The target was a vesicle formation protein from an unclassified Herbaspirillum, possibly just one domain of it. Its binding site lay mostly across beta strands, with loops contributing as well, and the binder was a nanobody.

Target sequence: MNKLIHQFVRINRLGLLLLAAGLAPAYAQADICADLRAIQAQSGNHFDGWKKDQVEEGARRQFSSSFLLDGASSCVIGGNSTHYSCVWQLASPTELRRAYARMVEQVKACPALSKDLPAILNEQPQERTQGGLRQSMEITGFDFADAEVTVLVGRLEVSGGTPAQSSNQLRFSFARSGAAAR

Starting nanobody: EVQLLESGGGLVQAGDSLRLSCAASGRTKGVDGMGWFRQAPGKEREFVAAIDVRDDSTYYADSVKGRFTISRDNAKNTVYLQMNSLKPEDTAIYYCAAQYQMSYGGIDSPLYYDYWGQGTQVTVSS

This is the structural model for those sequences.
Amino acid sequence: MNKLIHQFVRINRLGLLLLAAGLAPAYAQADICADLRAIQAQSGNHFDGWKKDQVEEGARRQFSSSFLLDGASSCVIGGNSTHYSCVWQLASPTELRRAYARMVEQVKACPALSKDLPAILNEQPQERTQGGLRQSMEITGFDFADAEVTVLVGRLEVSGGTPAQSSNQLRFSFARSGAAAR
Amino acid sequence: EVQLLESGGGLVQAGDSLRLSCAASGRTKGVDGMGWFRQAPGKEREFVAAIDVRDDSTYYADSVKGRFTISRDNAKNTVYLQMNSLKPEDTAIYYCAAQYQMSYGGIDSPLYYDYWGQGTQVTVSS
């Protein structure tokens, strides 16, 4: 877990830093459009081409995915094969907030999942303290109504507790609405 | 944002039943799961029960299996916790919570619930 967090941060930062040779925003392209098209295509087959080992997280049953978004710590297929979700572990809240903002803009720039532009909802960041843990959360949703798909991009910062702990997660979710579960 | 409002708490005697409700509003379309957690004074928040909103699969802590039942109504914006055979150790503030993104921490970890209600007090006297 911790090694993947540092690996993701370094990959993303190095990719951005390698823009020095007369580079444009195209070098920062996490080619999310190609990824979204691949996810959408595989969703039509309940992600069967990507299912690996079945895993159990708490009480839920999920499959690990052979297809990973760039730098993700892991990706899973859940929601009875209607969801594809990934998580990244980031080293700091500052790096997480930058990664979150970048992924939101990348998804905005790729409306190719449907003929119409998605409905975009960005909620005000929420700050909460529960059970001795401070949480900071923000979610941007992309609702592609005619394709019956929802994409979520989120950040979750957790700190505090006994013993003291810190977690900075970027989250991505692709879900088919109303699809038959399997 | 998703807002959660619990109701139905109160004071009851051991052996009694009580039903909690949690009404969800706002951006509920992306909610994948809803659950109940509880916190007694001086203790950590603990998992009670949860329901996956896509297929209505239900999950329970061992301490409440057979006594508590989680369910959803037809509108699917409200979840219920039916609590039967209540014991004094069930005394706690009960919180409704919602998972908005697919959770990696599982349905029984409070760390992976994105939205929380204010809580409702349940007190079971001996």

Every structure and outcome here came from comparing computer predictions, with nothing measured in a lab. Residues are numbered sequentially along each chain, without an antibody numbering scheme.

At the start, the nanobody's third binding loop, CDR3, lay against the target's strands, with CDR1, CDR2 and parts of the framework adding contacts. Each candidate was built on the best design so far, called the reference, and compared with it.

## Candidate 1: Gln101Glu

Introduced into CDR3, Gln101Glu compromised the predicted affinity. The glutamine had rested against target Leu152 and Arg171, while the variant could not be placed reliably on the target. Glutamate has nearly the same shape, so the cost of partly burying a charge is a plausible cause, even beside an arginine. The change was dropped.

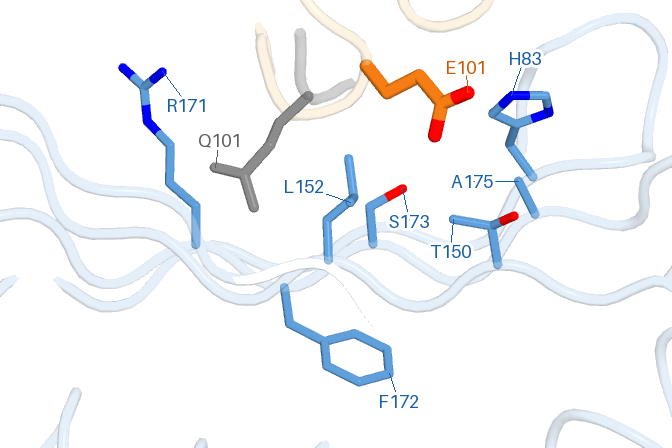
Gln101Glu near target Leu152, Arg171 and Ser173, with the old side chain gray, the new one orange and target residues blue. Each close-up shows one of several predicted models, with close polar atoms joined by dashes; the text goes by what most predictions agree on, which may be fewer bonds.

## Candidate 2: Asp55Leu/Tyr100Trp

With Asp55Leu/Tyr100Trp, the binder's modelled hold loosened. In CDR2, Asp55 had hydrogen-bonded to target Asn80, and in CDR3, Tyr100 had leaned on target Ile139 and Leu152. No dependable pose emerged to show whether the lost polar group or the larger ring mattered more. Neither change was kept.

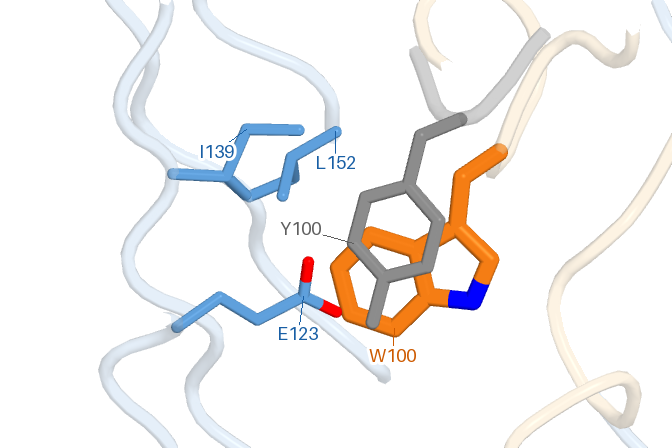
Tyr100Trp beside target Glu123, Ile139 and Leu152.

## Candidate 3: Gly106Ala

The Gly106Ala variant looked like neither a better nor a worse binder in the prediction, so the reference stayed. This CDR3 glycine had only grazed target Glu57 and Gly58, and alanine found no steady partner. In CDR1, Arg27 gained a salt bridge to target Glu123 while Lys29 lost its bridge to target Asp143, perhaps an even trade.

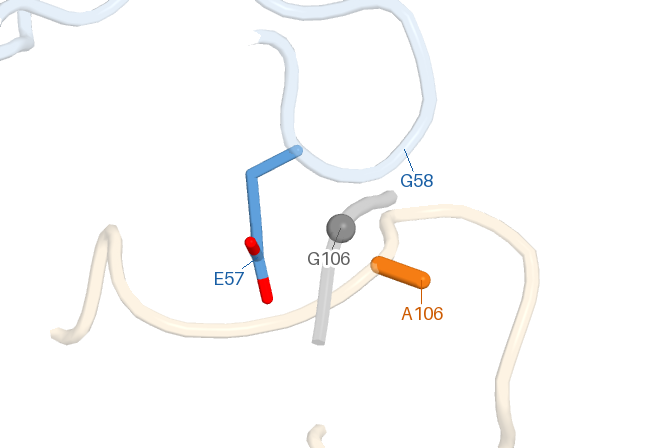
Gly106Ala with target Glu57 and Gly58.

## Candidate 4: Lys29Arg

Placed in CDR1, Lys29Arg conserved the predicted affinity and was not adopted. Lysine had formed a salt bridge with target Asp143, whereas arginine hydrogen-bonded to target Ser177. That particular bridge therefore seemed replaceable.

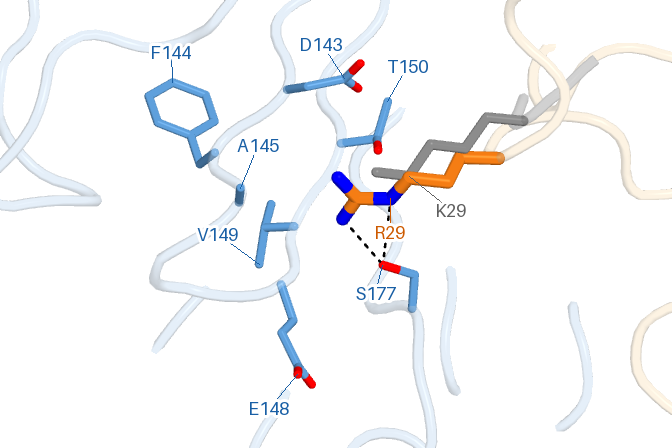
Lys29Arg near target Asp143, Thr150 and Ser177.

## Candidate 5: Met102His/Tyr104Ser

With Met102His/Tyr104Ser in CDR3, the computed grip weakened, and the pair was discarded. Met102 had made only glancing contact. Tyr104, however, had lain along target Ser74 to Val76 and Ser85 to Val87, hydrogen-bonding to their backbone. Serine was probably too short to cover that patch, though the variant had no trustworthy pose and the histidine may have contributed.

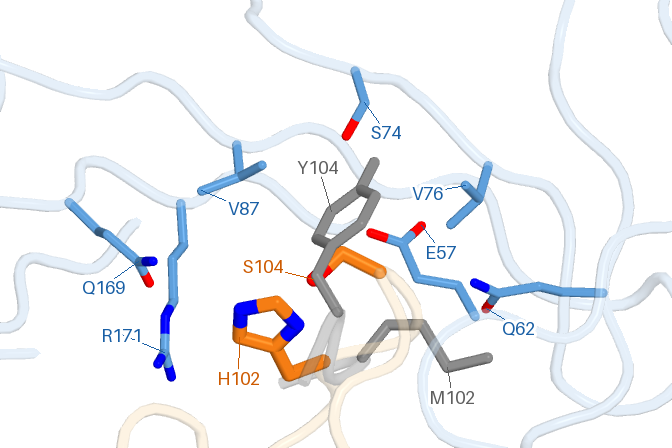
Met102His/Tyr104Ser among target Gln62, Ser74, Val76 and Val87.

## Candidate 6: Gly106Phe/Asp108Glu

The Gly106Phe/Asp108Glu variant was predicted to bind worse than the reference and was set aside. Both original CDR3 residues had merely brushed the target around Gly58, so lost contacts did not explain the result, and the new pose was uncertain. A bulky ring in place of glycine might have disturbed the loop, but it was never tested alone.

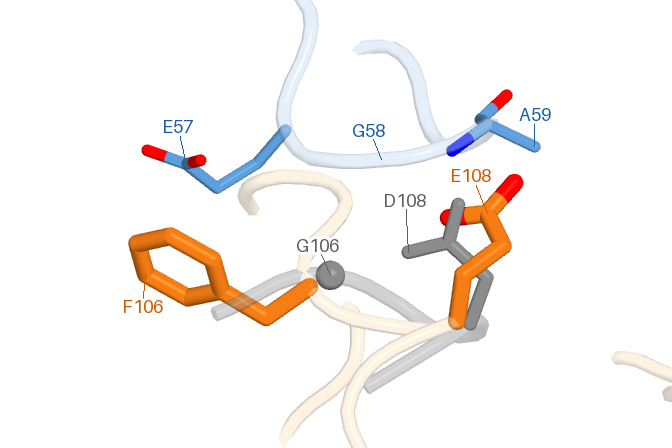
Gly106Phe/Asp108Glu laid onto the earlier design's pose, beside target Glu57, Gly58 and Ala59.

## Candidate 7: Met102Trp

Introduced into CDR3, Met102Trp improved the predicted affinity. Methionine had hardly reached target Arg60, Gln62 and His83. Tryptophan settled on a different patch, formed by target Ile139, Leu152, Val153, Gly154, Arg171 and Ser173.

A broad, flat indole ring can cover both aliphatic side chains and the hydrocarbon stem of an arginine. That added burial apparently outweighed losses elsewhere, including the salt bridge from binder Lys29 to target Asp143. This candidate became the reference.

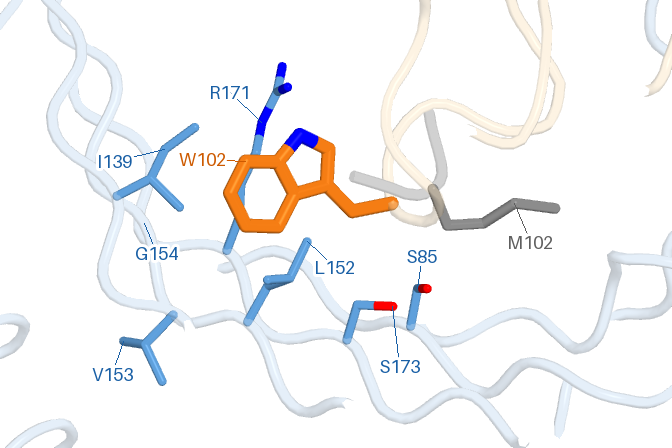
Met102Trp with target Ile139, Leu152, Arg171 and Ser173.

## Candidate 8: Ser103Pro

With Ser103Pro, the modelled hold tightened greatly. This CDR3 serine had only skimmed target Arg171, but proline nestled against target Val76, Ser85, Cys86 and Val87, a surface that binder Tyr104 had covered in the starting design. Its neighbors adjusted too: Gln101 hydrogen-bonded to target Ser85, and Trp102 reached target Phe172. In CDR1, Asp32 gained a salt bridge to target Arg60.

Proline offers a compact nonpolar ring and restricts the backbone, so it may have both fitted the patch and steadied the loop. The change was carried forward.

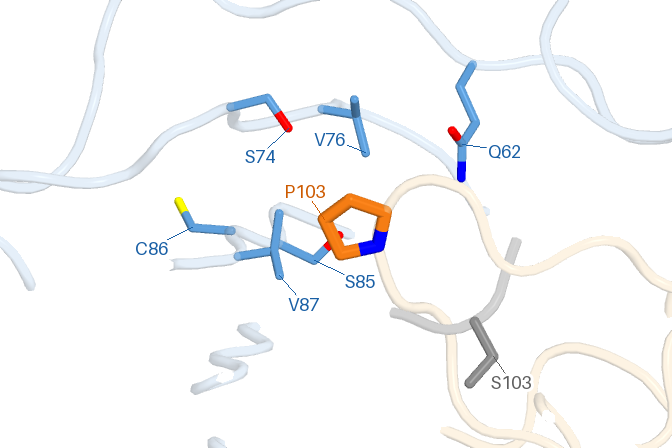
Ser103Pro near target Val76, Ser85, Cys86 and Val87, with the old binder laid onto the new pose.

## Candidate 9: Arg27Ile/Tyr115Asn

The Arg27Ile/Tyr115Asn variant looked like a far worse binder in the model. Both original residues had engaged target Glu123, Arg27 from CDR1 through a salt bridge and Tyr115 from CDR3 through a hydrogen bond and packing. Isoleucine lay against target Leu121 and Ile139, while asparagine scarcely reached target Arg128. Releasing the glutamate was a likely cause, although the changes could not be judged separately. Both were rejected.

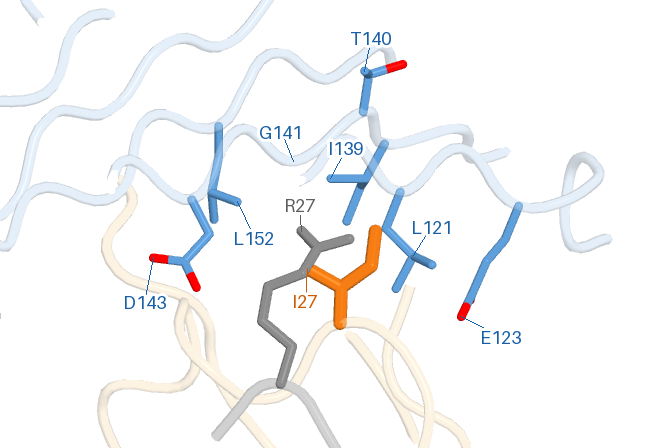
Arg27Ile with target Leu121, Glu123 and Ile139.

## Candidate 10: Asp114Tyr/Tyr115Met

Built into CDR3, Asp114Tyr/Tyr115Met sharply reduced the predicted affinity. Tyr114 spread over target Glu123, Gln126, Met137 and Ile139, but gave up the aspartate's salt bridge to target Arg171. Met115 made no lasting contact, forfeiting the hydrogen bond to target Glu123. Extra packing seemingly could not replace these polar pairings, and the reference stood.

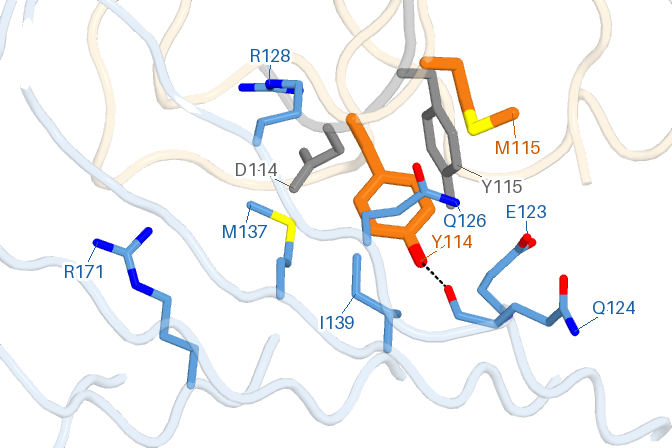
Asp114Tyr/Tyr115Met among target Glu123, Met137, Ile139 and Arg171.

## Candidate 11: Asp52Tyr/Arg54Ser

With Asp52Tyr/Arg54Ser in CDR2, the computed hold grew firmer. Position 52 exchanged a salt bridge with target Arg60 for packing against target Arg61, while Ser54 touched target Gly79 as the arginine had. Elsewhere, binder Gly30 and Gln101 gained backbone hydrogen bonds to target His83 and Ser85, respectively. The benefit may have come from better seating of the neighboring loops, and neither change could be credited alone. Both entered the reference.

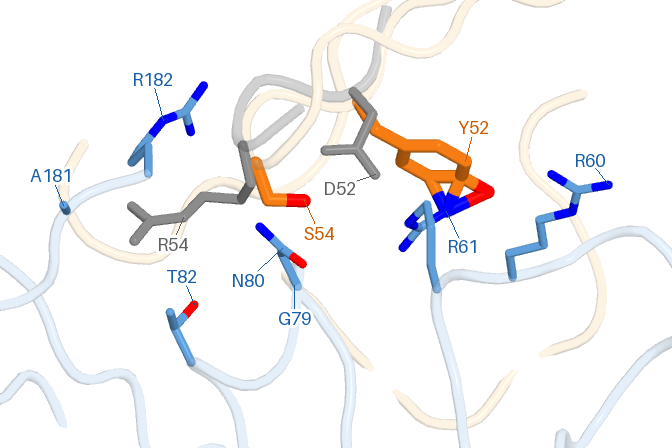
Asp52Tyr/Arg54Ser near target Arg60, Arg61, Gly79 and Asn80.

## Candidate 12: Gly30Ser/Tyr104Phe

The Gly30Ser/Tyr104Phe variant was predicted to bind about as well as the reference and was not kept. In CDR1, Ser30 preserved the backbone hydrogen bond to target His83. In CDR3, Tyr104 by now only grazed target Gln62, and phenylalanine rested on target Val87. With binder Pro103 on the tyrosine's former patch, its hydroxyl appeared dispensable.

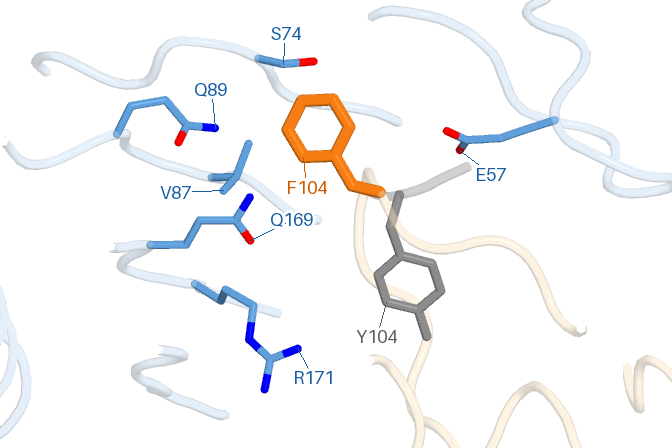
Tyr104Phe with target Glu57, Ser74 and Val87.

## Candidate 13: Gln101Pro

Introduced into CDR3, Gln101Pro left the expected affinity about the same. Proline stayed against target His83 but lost the glutamine's hydrogen bonding to target Ser85. The binder shifted, and its Ser54 and Asp55 picked up polar contacts with target Arg60, possibly compensating. Tolerance of a neutral ring fitted the idea that glutamate's charge had been the trouble here, though the surrounding loop had since changed. Glutamine remained.

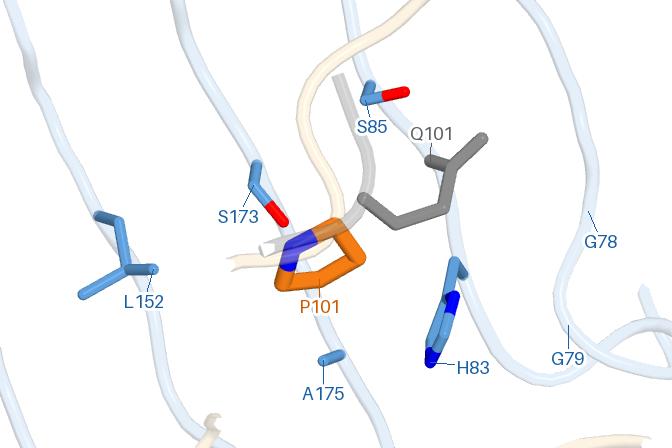
Gln101Pro beside target Gly78, His83 and Ser85.

## Candidate 14: Trp102Asp/Asp108Tyr

With Trp102Asp/Asp108Tyr in CDR3, the modelled hold loosened drastically and the pose moved. Tryptophan had covered target Leu152, Arg171, Phe172 and Ser173, whereas the small, charged aspartate made only faint contact with target Gln62 and Arg171. Position 108 had no stable partner before or after, which pointed to the missing indole without isolating it. The pair was dropped.

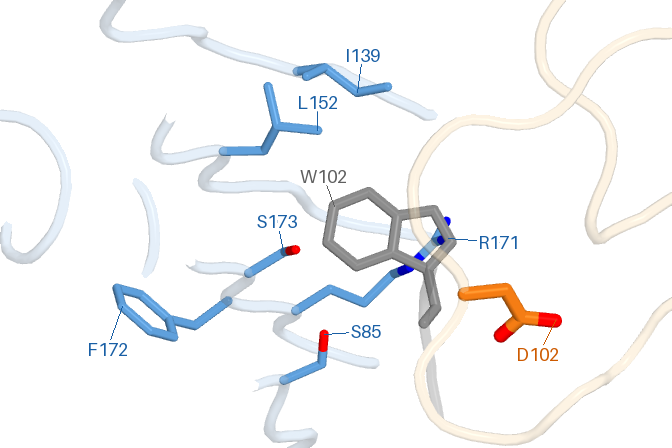
Trp102Asp with target Leu152, Arg171, Phe172 and Ser173.

## Candidate 15: Tyr112Trp/Tyr115Asn

The Tyr112Trp/Tyr115Asn variant came out as a weaker predicted binder and was discarded. In CDR3, Trp112 reached target Gln7, outside the main site, where tyrosine had had no steady contact. Asn115 again failed to engage target Glu123. The pose also shifted, costing hydrogen bonds to target His83 and Ser85, and the new contact was apparently too little to compensate.

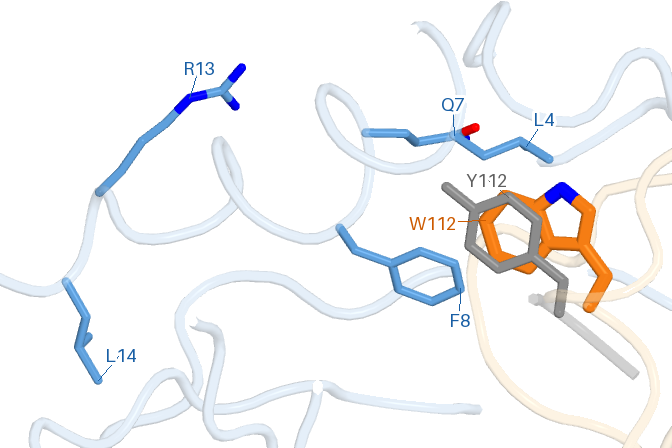
Tyr112Trp near target Leu4, Gln7 and Phe8.

## Candidate 16: Gly30Ala/Gly106Asp

Introduced together, Gly30Ala/Gly106Asp raised the predicted affinity, and both were kept. In CDR1, position 30 traded its backbone hydrogen bond to target His83 for packing against target Thr150. Nearby, binder Arg27 and Lys29 gained contact with target Leu152 and Ser177, respectively, and binder Tyr52 hydrogen-bonded to target Arg60.

The added methyl group may have helped seat CDR1. In CDR3, Asp106 had no steady target contact, like the glycine before it, but an indirect contribution could not be excluded.

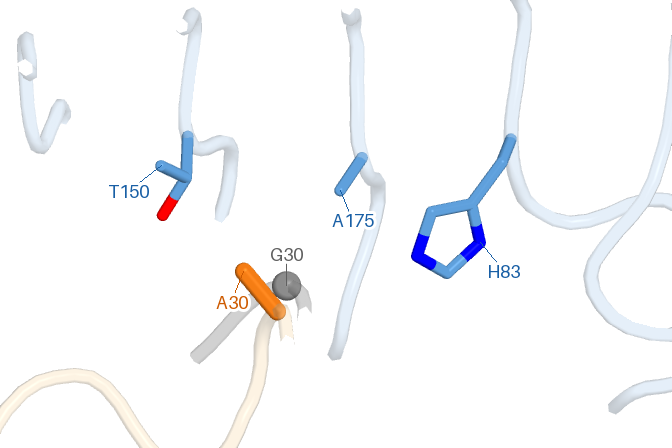
Gly30Ala with target His83, Thr150 and Ala175.

## What the predictions favored

The best design overall was candidate 16, which carried Gly30Ala/Asp52Tyr/Arg54Ser/Met102Trp/Ser103Pro/Gly106Asp. It was predicted to bind far better than the starting nanobody, with a confidently modelled interface.

Final sequence: EVQLLESGGGLVQAGDSLRLSCAASGRTKAVDGMGWFRQAPGKEREFVAAIYVSDDSTYYADSVKGRFTISRDNAKNTVYLQMNSLKPEDTAIYYCAAQYQWPYGDIDSPLYYDYWGQGTQVTVSS

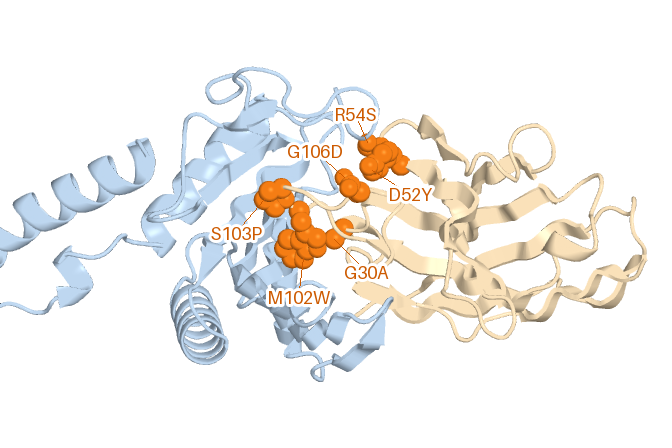
The whole final complex, with the target pale blue, the binder pale orange and side chains that differ from the start as orange spheres.

Above all, the predictions favored nonpolar rings from CDR3 lying on the target's strands: a large aromatic at binder position 102, over target Leu152 and Arg171 to Ser173, and a proline at 103, against target Val76 and Ser85 to Val87. These were the only gains traced to individual changes.

Around that core, they favored partners for the target's charges. Binder Arg27 and Tyr115 engaged target Glu123, binder Asp114 met target Arg171, and binder Asp32, never varied, met target Arg60. Binder Tyr52 with Ser54, and Ala30 with Asp106, were favored as pairs. Binder positions 29, 101 and 104 allowed some latitude, accepting arginine, proline and phenylalanine, respectively, in the designs where they were tried.

The clearest thing to avoid in the binder was glutamate at 101. On the less direct evidence of paired changes, the predictions also disfavored a small acid at 102, bulkier rings at 100 or 106, and trading the partners of target Glu123 and Arg171 for more packing.